The target is a DNA-binding helix-turn-helix protein from Bacillota.

Target sequence: MYKNKALDGSNNICGKRIKKFRERLPEKTSQKQFSDMLQIAGLDVDKNAVQRIESGDRFVTDIELKIIARVLGVSYQELLD

Starting antibody Fv, numbered sequentially along each chain: VH: QVQLQESGPGLVKPSETLSLTCTVSGFTVSSENWHWVRQAPGKGLEWLGVIYDDGETEYNTPFTSRLTISVDTSKNQFSLKLSSVTAADTAVYYCARQDMLAFDHWGQGTLVTVSS VL: EIVLTQSPDFQSVTPKEKVTITCRASQSIIFYLHWYQQKPDQSPKLLIKHATTLESGIPSRFSGSGSGTDFTLTINSLEAEDAATYYCQQSFSYPFTFGQGTKLEIK

This is the structural model for those sequences.
Amino acid sequence: MYKNKALDGSNNICGKRIKKFRERLPEKTSQKQFSDMLQIAGLDVDKNAVQRIESGDRFVTDIELKIIARVLGVSYQELLD
Amino acid sequence: QVQLQESGPGLVKPSETLSLTCTVSGFTVSSENWHWVRQAPGKGLEWLGVIYDDGETEYNTPFTSRLTISVDTSKNQFSLKLSSVTAADTAVYYCARQDMLAFDHWGQGTLVTVSS
Amino acid sequence: EIVLTQSPDFQSVTPKEKVTITCRASQSIIFYLHWYQQKPDQSPKLLIKHATTLESGIPSRFSGSGSGTDFTLTINSLEAEDAATYYCQQSFSYPFTFGQGTKLEIK
């Protein structure tokens, strides 16, 4: 299933929106701080994984998307639409 | 202009089910996360639960066996059912929208009295 | 469950004075703290989200500060319409919880 990509060739469609919402968090929450928040919430990703998710270079599973949406406090539609 | 409006019976008998509906305008109910919050007369605010845009729910611990939150997309509404009510469930009930974990829109509230 | 303790429970204040209300969390909630104003017979109104971010349409005399466990809501020059009950709320973990409230009255 590795060949199903977004229309622009990215490995996910949520990454740019994740970055946008992360940057709306106070004190310009860094990718490292965000990875720490995700790990506390049960998603084991580091700063580099966050960077690759946000850039579209990494696939994002539905399990991962749910945790990311809940940490950001946004609906799943806000990340996918 | 986003509006949330609670509706339902203002009087419920003990042991019966409290049933409320929140009618949403200005947003599509299936595109947001929705909360119920209540306030007993003269008391503080108590979070009851949330329903996500995918239909998953989280409930406050004391309510996990009695509370159901659901969505009706055809009417652009979400609902609360609280079973086996007692006088302790008398409160003003609010529906609210979540924006990045804050409640930025609230209904006007509806008082539900549990009495014989 | 994360307990939020507000201080004071009640304060009678003179217009134009600076008012501070504190909220202390029983554990670190980072910046997942929000402040609401509730006037009698009205629904709560969001003032500050994520500890420090002023909600659109809220007067600039309101500000929030703090992180971790200790948070403060400040009203820099109290106006008569600010008489209300103020609540903090955490969204760090379920269940979401509110402080017990701080009632401000005008002298």
């Amino acid at each position: 299933m590795y060949k199903n990509k977004a229309l622009d060739g990215s490995n996910n469609i949520c990454g740019k929106r994740i970055k946008k919402f992360r940057e709306r968090l106070p004190e310009k929450t860094s990718q490292k701080q965000f990875s720490d928040m995700l790990q506390i919430a049960g998603l084991d990703v580091d700063k580099n994984a966050v960077q690759r998710i946000e850039s579209g270079d990494r696939f994002v599973t539905d399990i991962e998307l749910k945790i990311i949406a809940r940490v950001l406090g946004v609906s799943y539609q806000e990340l996918l639409d | 202009q986003v509006q949330l409006q609670e509706s339902g019976p203002g009087l419920v008998k003990p042991s019966e089910t409290l049933s409320l509906t929140c009618t949403v305008s200005g947003f599509t109910v299936s595109s947001e996360n929705w909360h119920w919050v209540r306030q007993a007369p003269g008391k503080g605010l108590e979070w009851l639960g949330v329903i996500y845009d995918d239909g998953e729910t989280e409930y406050n611990t004391p309510f996990t066996s009695r509370l159901t939150i659901s969505v009706d997309t055809s009417k652009n509404q979400f609902s609360l059912k609280l079973s086996s009510v007692t006088a302790a469930d008398t409160a003003v009930y609010y529906c609210a929208r979540q924006d990045m974990l804050a409640f930025d829109h609230w209904g006007q509230g509806t008082l539900v009295t549990v009495s014989s | 469950e994360i307990v939020l303790t507000q201080s004071p429970d009640f304060q009678s204040v003179t217009p134009k004075e600076k008012v501070t209300i504190t909220c202390r969390a029983s554990q670190s909630i980072i910046f997942y703290l929000h402040w609401y104003q509730q006037k009698p017979d009205q629904s709560p109104k969001l003032l500050i989200k994520h500890a420090t971010t002023l909600e659109s349409g809220i007067p600039s005399r309101f500000s929030g500060s703090g992180s971790g466990t200790d948070f403060t809501l400040t009203i820099n020059s109290l106006e008569a319409e600010d008489a209300a009950t103020y609540y903090c709320q955490q969204s760090f973990s379920y269940p979401f919880t509110f402080g017990q409230g701080t009632k401000l009255e005008i002298k």

All structures and binding effects here are computed predictions, not measurements.

## Variant 1

Is the VH Y52H variant predicted to bind the target more weakly than the starting design, or more strongly?

Result: More strongly, by prediction. In CDR-H2, Tyr52 rests against target Arg70 and Tyr76, while histidine keeps only Arg70. Nearby, VH Asp54 gains a salt bridge to Arg70 and a hydrogen bond to Tyr76, though VH Asp53 loses its bond to the target Gln77 backbone. The smaller ring may let the loop settle better. This becomes the working design.

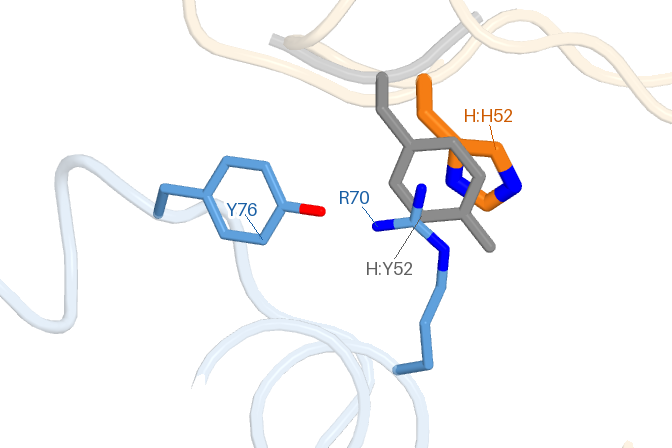
VH Y52H beside target Arg70 and Tyr76, with the old side chain gray, the new one orange and target residues blue. These views use one predicted model apiece and draw its polar contacts as dashes; some don't hold up in repeat predictions, and the text doesn't count them.

## Variant 2

Would VH H52V make the binder better?

Result: Probably not; it looks far worse. His52 lies against target Arg70, and valine yields no reliable binding pose. A short, branched side chain may be unable to replace the ring's contact. His52 stays.

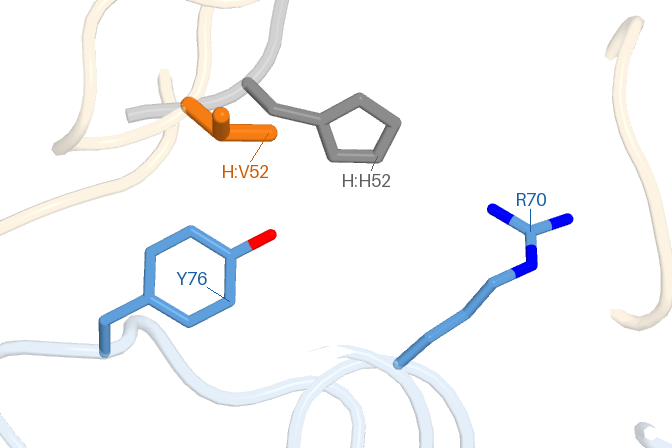
VH H52V beside target Arg70 and Tyr76.

## Variant 3

For VH S31M + VL F31L, in which direction does binding change, if at all?

Result: Sharply downward, by prediction. Ser31 in CDR-H1 bonds through its backbone to target Ser75 and touches Gln77. Phe31 in CDR-L1 covers the target's hydrophobic Leu25, Pro26 and Met37. Leucine may cover that patch less well, but the variant cannot be placed confidently, and neither swap can be blamed alone. Both are dropped.

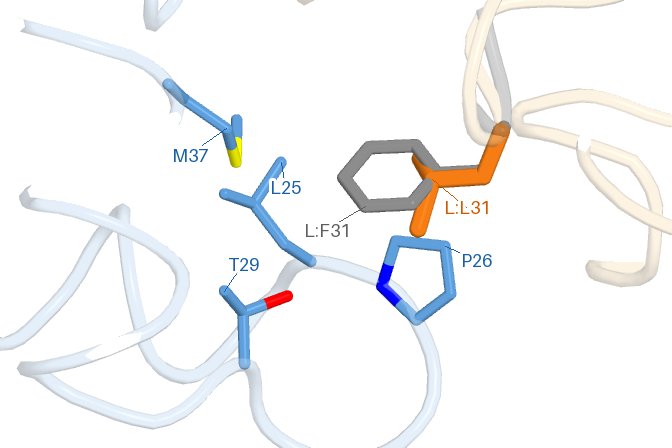
VL F31L overlaid on the earlier pose, near target Leu25, Pro26 and Met37.

## Variant 4

In short, what is the expected effect of VH E56T?

Result: It is expected to diminish binding greatly. Glu56 in CDR-H2 forms salt bridges with target Lys66 and Arg70. No dependable pose emerges with threonine, which plausibly lacks the charge and reach for this basic patch. Glu56 stays.

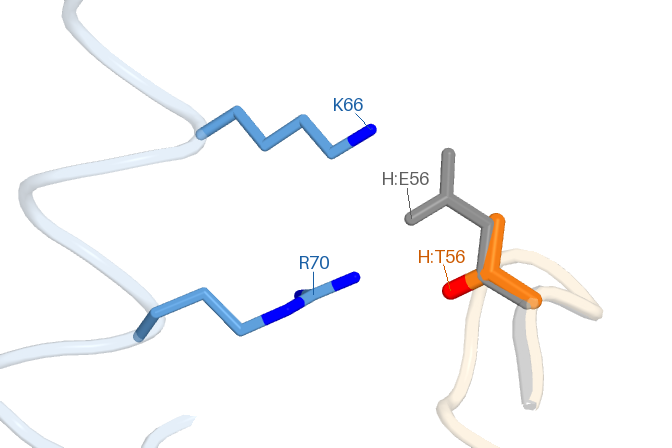
VH E56T overlaid on the earlier pose, near target Lys66 and Arg70.

## Variant 5

Would dropping VH N33Q from the panel mean missing a better binder?

Result: Yes; it is predicted to bind better. Asn33 in CDR-H1 grazes target Val74 and Ser75, and the longer glutamine also brushes Gly73. Such faint contacts do not explain the gain. Gln33 joins the working design.

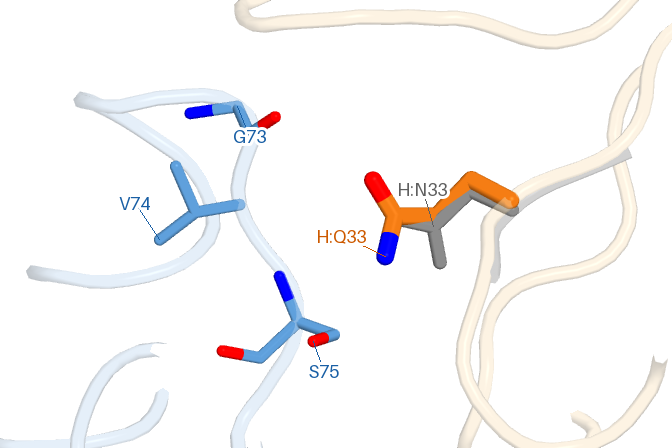
VH N33Q beside target Gly73, Val74 and Ser75.

## Variant 6

Is VH D53S + M100I expected to bind more weakly than the working design, or more strongly?

Result: Much more weakly, as modelled. Asp53 in CDR-H2 touches target Ser75 and hydrogen-bonds to the Tyr76 backbone. Met100 in CDR-H3 nestles against target Phe21, Arg24 and Leu25, and pairs its backbone with Gly73. Shorter serine or branched isoleucine could disrupt these fits, but the pose is uncertain and the effects inseparable. Neither is kept.

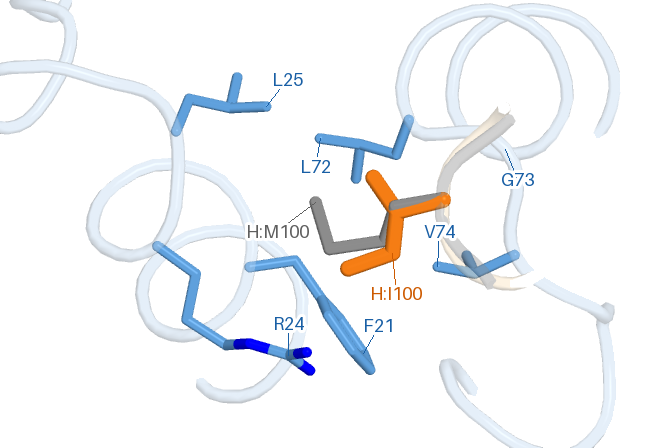
VH M100I overlaid on the earlier pose, near target Phe21, Arg24, Leu25 and Gly73.

## Variant 7

Would VH S31R make the binder better?

Result: Probably not; predicted binding looks unchanged. Arginine preserves the backbone hydrogen bond to target Ser75, and also lies along Gln77 and bonds to it. Restraining a long, flexible side chain may cost what those contacts earn. The working design is unchanged.

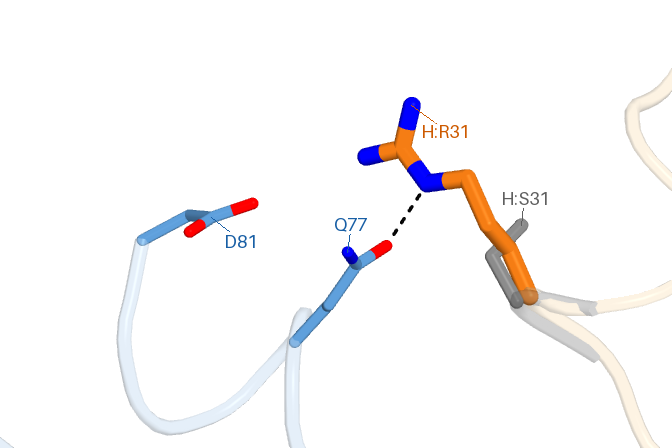
VH S31R beside target Gln77 and Asp81.

## Variant 8

For VH E56D + M100Q, what is the direction of any change in binding?

Result: Downward: modelled binding deteriorates badly. Aspartate shortens the acid that reaches target Lys66 and Arg70, while glutamine puts a polar amide where methionine meets target Phe21 and Leu25. Either could hurt, and no trustworthy pose shows which. Both are discarded.

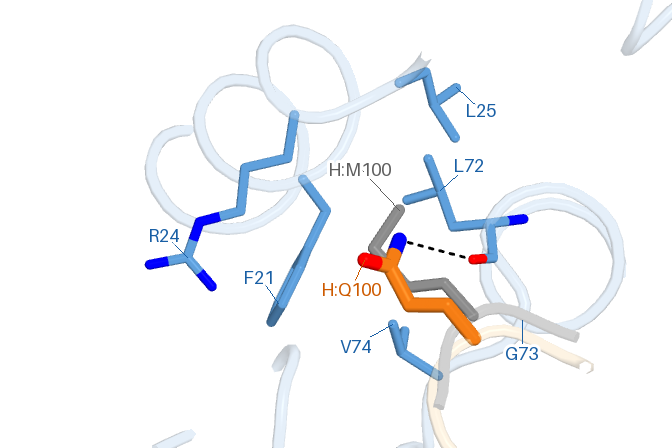
VH M100Q beside target Phe21, Arg24, Leu25 and Gly73.

## Variant 9

Briefly, what is the expected effect of VH S31R + E32S?

Result: It is expected to enhance binding. Arg31 keeps the backbone bond to target Ser75 and leans on Gln77. In CDR-H1, Glu32 sits near the like-charged target Glu78, whereas neutral Ser32 just skims Ser75. Since S31R alone changes little, the gain probably comes from relieving repulsion, perhaps with help from arginine. Both swaps enter the working design.

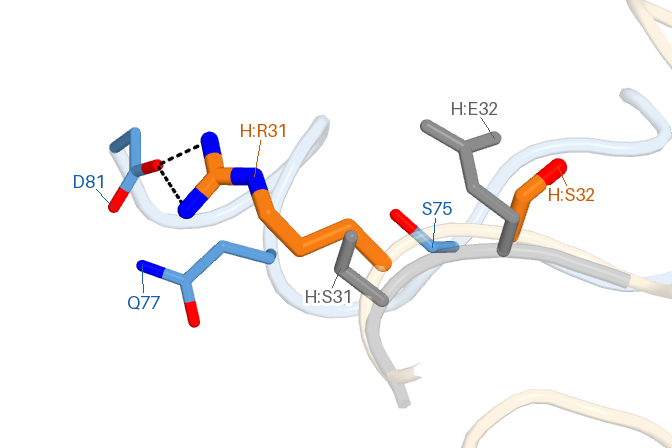
VH S31R + E32S beside target Ser75, Gln77 and Asp81.

## Variant 10

Would leaving out VL H50V + T52W mean missing a better binder?

Result: No; predicted binding declines steeply. In CDR-L2, His50 rests on target Pro26, which Thr52 hardly reaches. The variant has no convincing pose. Losing the histidine ring or adding tryptophan's bulk could be responsible, and neither swap is retained.

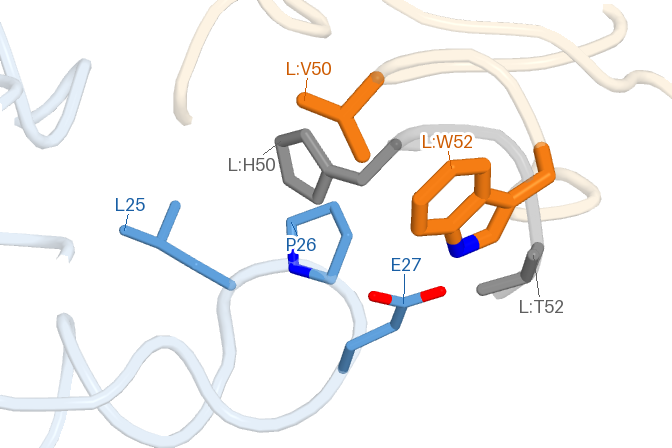
VL H50V + T52W beside target Leu25, Pro26 and Glu27.

## Variant 11

Is VH D53L predicted to bind more weakly than the working design, or more strongly?

Result: Far more weakly, by prediction. Asp53 hydrogen-bonds to the target Tyr76 backbone, which a leucine side chain cannot do. Leaving that backbone without a partner may be why no reliable pose appears. Asp53 stays.

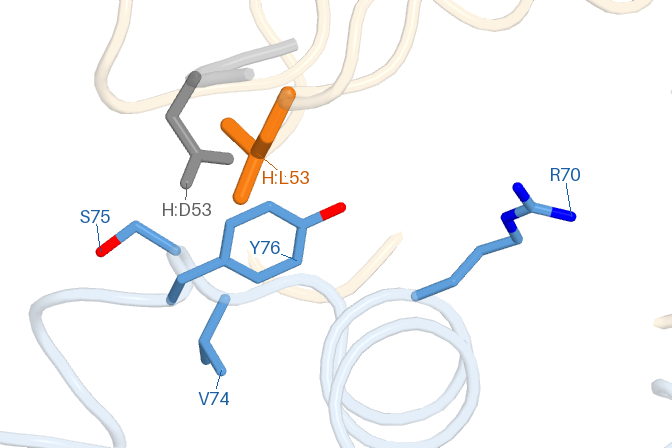
VH D53L beside target Arg70, Val74, Ser75 and Tyr76.

## Variant 12

Would VH Q33R make the binder better?

Result: Probably not; it looks much worse. In the current working design, Gln33 hydrogen-bonds to the target Val74 backbone. Arginine leaves the pose unresolved, perhaps because it is too large and charged to sit so close to the main chain. Gln33 stays.

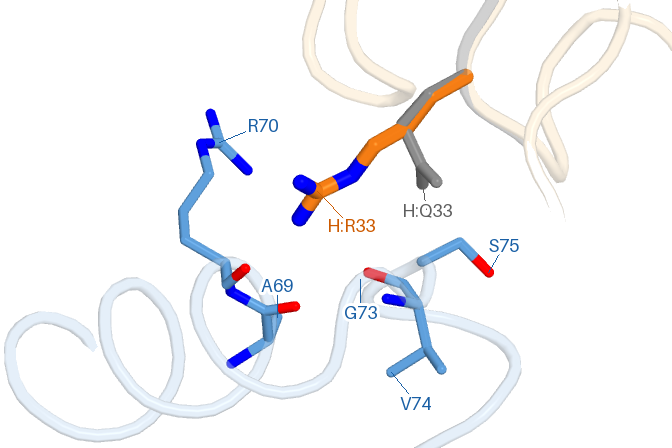
VH Q33R overlaid on the earlier pose, near target Arg70, Gly73, Val74 and Ser75.

## Variant 13

For VH Q33N, which way does binding move, if at all?

Result: Steeply downward, by prediction. Asparagine loses the bond to target Val74 and only grazes it and Ser75. VH His52 and Asp54 let go of target Arg70, and Asp54 loses its bond to Tyr76, although VH Asp53 gains contacts with target Tyr76 and Gln77. Glutamine's extra methylene seems to supply the necessary reach, and it stays.

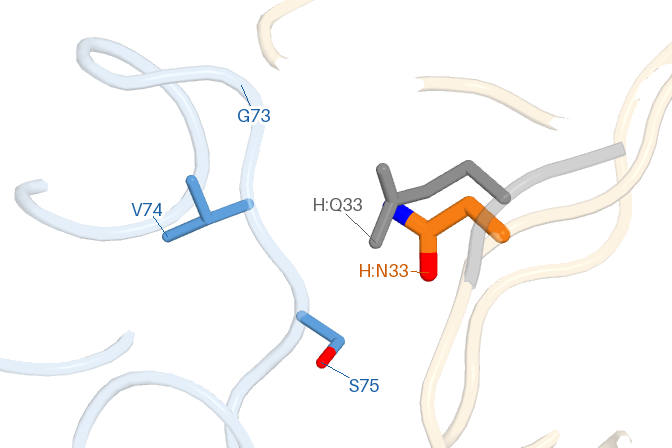
VH Q33N beside target Gly73, Val74 and Ser75.

## Variant 14

What effect on binding is expected from VH H52Y?

Result: It is expected to diminish binding greatly. Tyrosine still contacts target Arg70, while VH Asp53 gains contact with target Tyr76 and VH Asp54 a salt bridge to target Lys66. These contacts do not explain the loss, but the preference agrees with variant 1. His52 stays.

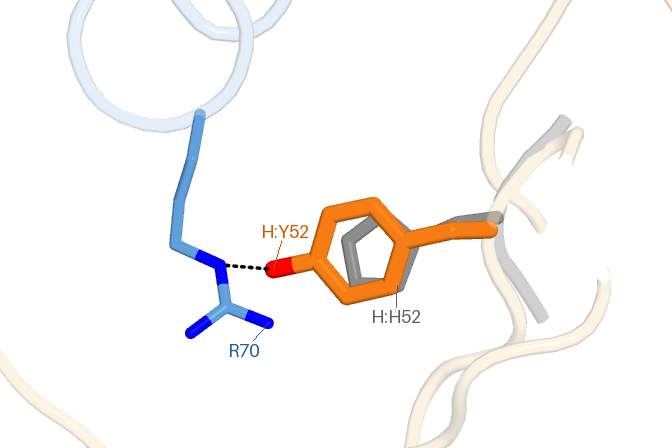
VH H52Y beside target Arg70.

## Variant 15

Would skipping VH E56D + VL Y32R mean missing a better binder?

Result: No; computed binding falls sharply. Asp56 retains the salt bridges to target Lys66 and Arg70. In CDR-L1, Arg32 keeps tyrosine's hydrogen bond to the target Val71 backbone but loses its contact with Met37. New contacts from VH Asp53 to target Tyr76 and VH Asp54 to target Lys66 apparently do not compensate. The lost packing is suspect, though this pair cannot isolate it. Both swaps are dropped.

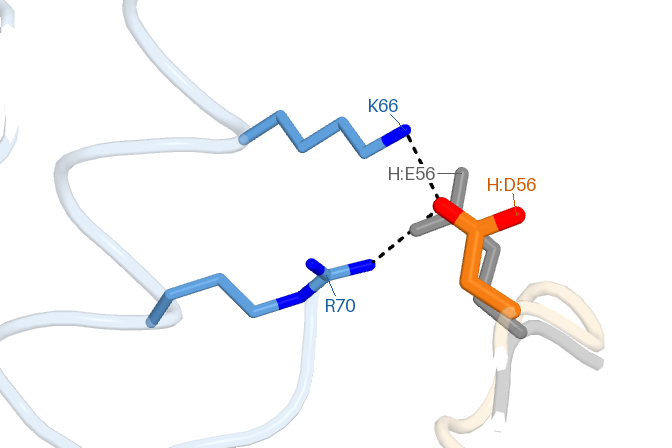
VH E56D beside target Lys66 and Arg70.

## Variant 16

Is VH D54N + L101E expected to bind more weakly than the working design, or more strongly?

Result: Much more weakly, as computed. Asn54 still touches target Tyr76 but loses the hydrogen bond to it and the salt bridge to Arg70. VH His52 and Glu56 also lose Arg70, which VL Tyr94 now touches. In CDR-H3, Glu101 keeps leucine's contact with target Gly73 and adds a bond to its backbone. The disrupted Arg70 network or the cost of burying a charge may explain the drop. Neither swap is kept.

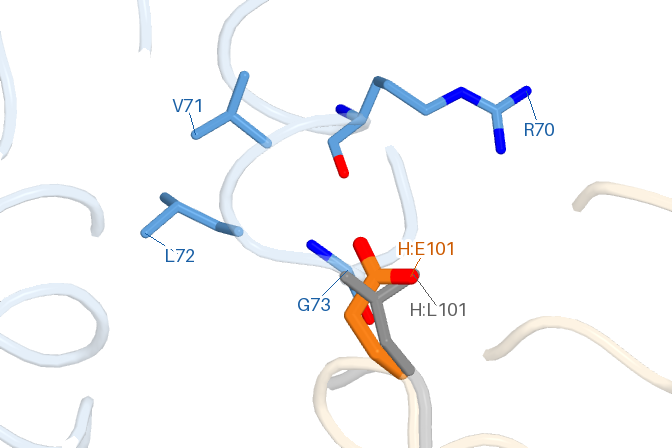
VH L101E beside target Arg70, Val71, Leu72 and Gly73.

## Variant 17

Would VL Y32R alone make the binder better?

Result: Probably not; it looks far worse. The bond to target Val71 again survives while the Met37 contact disappears. VH His52 gains a hydrogen bond to target Arg70 and VH Asp53 touches target Tyr76, but the aromatic packing seems to matter more. This swap could account for variant 15, leaving the effect of VH E56D unknown. Tyr32 stays.

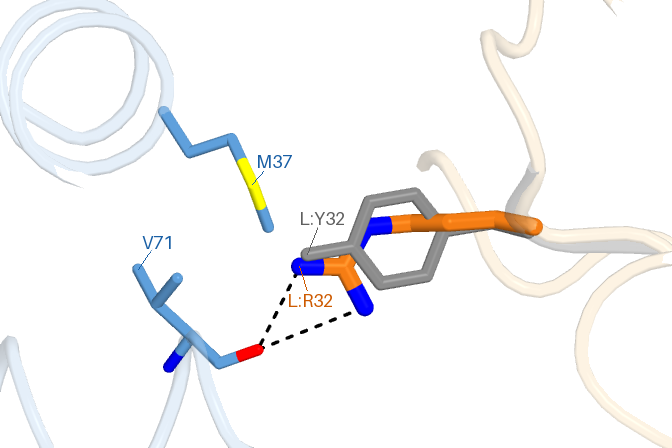
VL Y32R beside target Met37 and Val71.

## What the predictions favor

Variant 9 is the best overall, carrying VH S31R + E32S + N33Q + Y52H. It is predicted to bind far better than the start, with moderate confidence in its modelled interface.

Final design: VH: QVQLQESGPGLVKPSETLSLTCTVSGFTVSRSQWHWVRQAPGKGLEWLGVIHDDGETEYNTPFTSRLTISVDTSKNQFSLKLSSVTAADTAVYYCARQDMLAFDHWGQGTLVTVSS VL: EIVLTQSPDFQSVTPKEKVTITCRASQSIIFYLHWYQQKPDQSPKLLIKHATTLESGIPSRFSGSGSGTDFTLTINSLEAEDAATYYCQQSFSYPFTFGQGTKLEIK

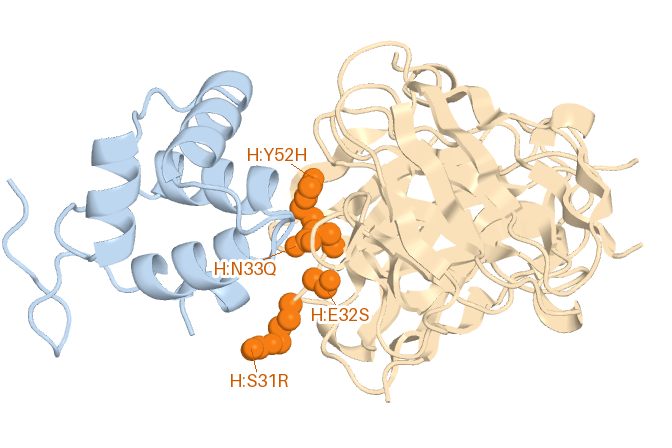
The final complex, with the target pale blue, the binder pale orange and side chains that differ from the start as orange spheres.

At target Lys66 and Arg70, the predictions favor an acidic CDR-H2, with Glu56 and probably Asp54 supplying salt bridges, and histidine rather than tyrosine or valine at VH 52. Along the target backbone from Gly73 to Tyr76, they favor polar partners of suitable length: VH Gln33 and Asp53, alongside the untested VH Gln98. Near target Glu78, they prefer serine to an acid at VH 32, at least beside VH Arg31.

The target's hydrophobic surface of Phe21, Leu25, Pro26 and Met37 is met by VH Met100 and the rings of VL Phe31, Tyr32 and His50. The predictions favor keeping these, though only Tyr32 is tested alone. They argue against threonine at VH 56, leucine at VH 53, asparagine or arginine at VH 33, and arginine at VL 32.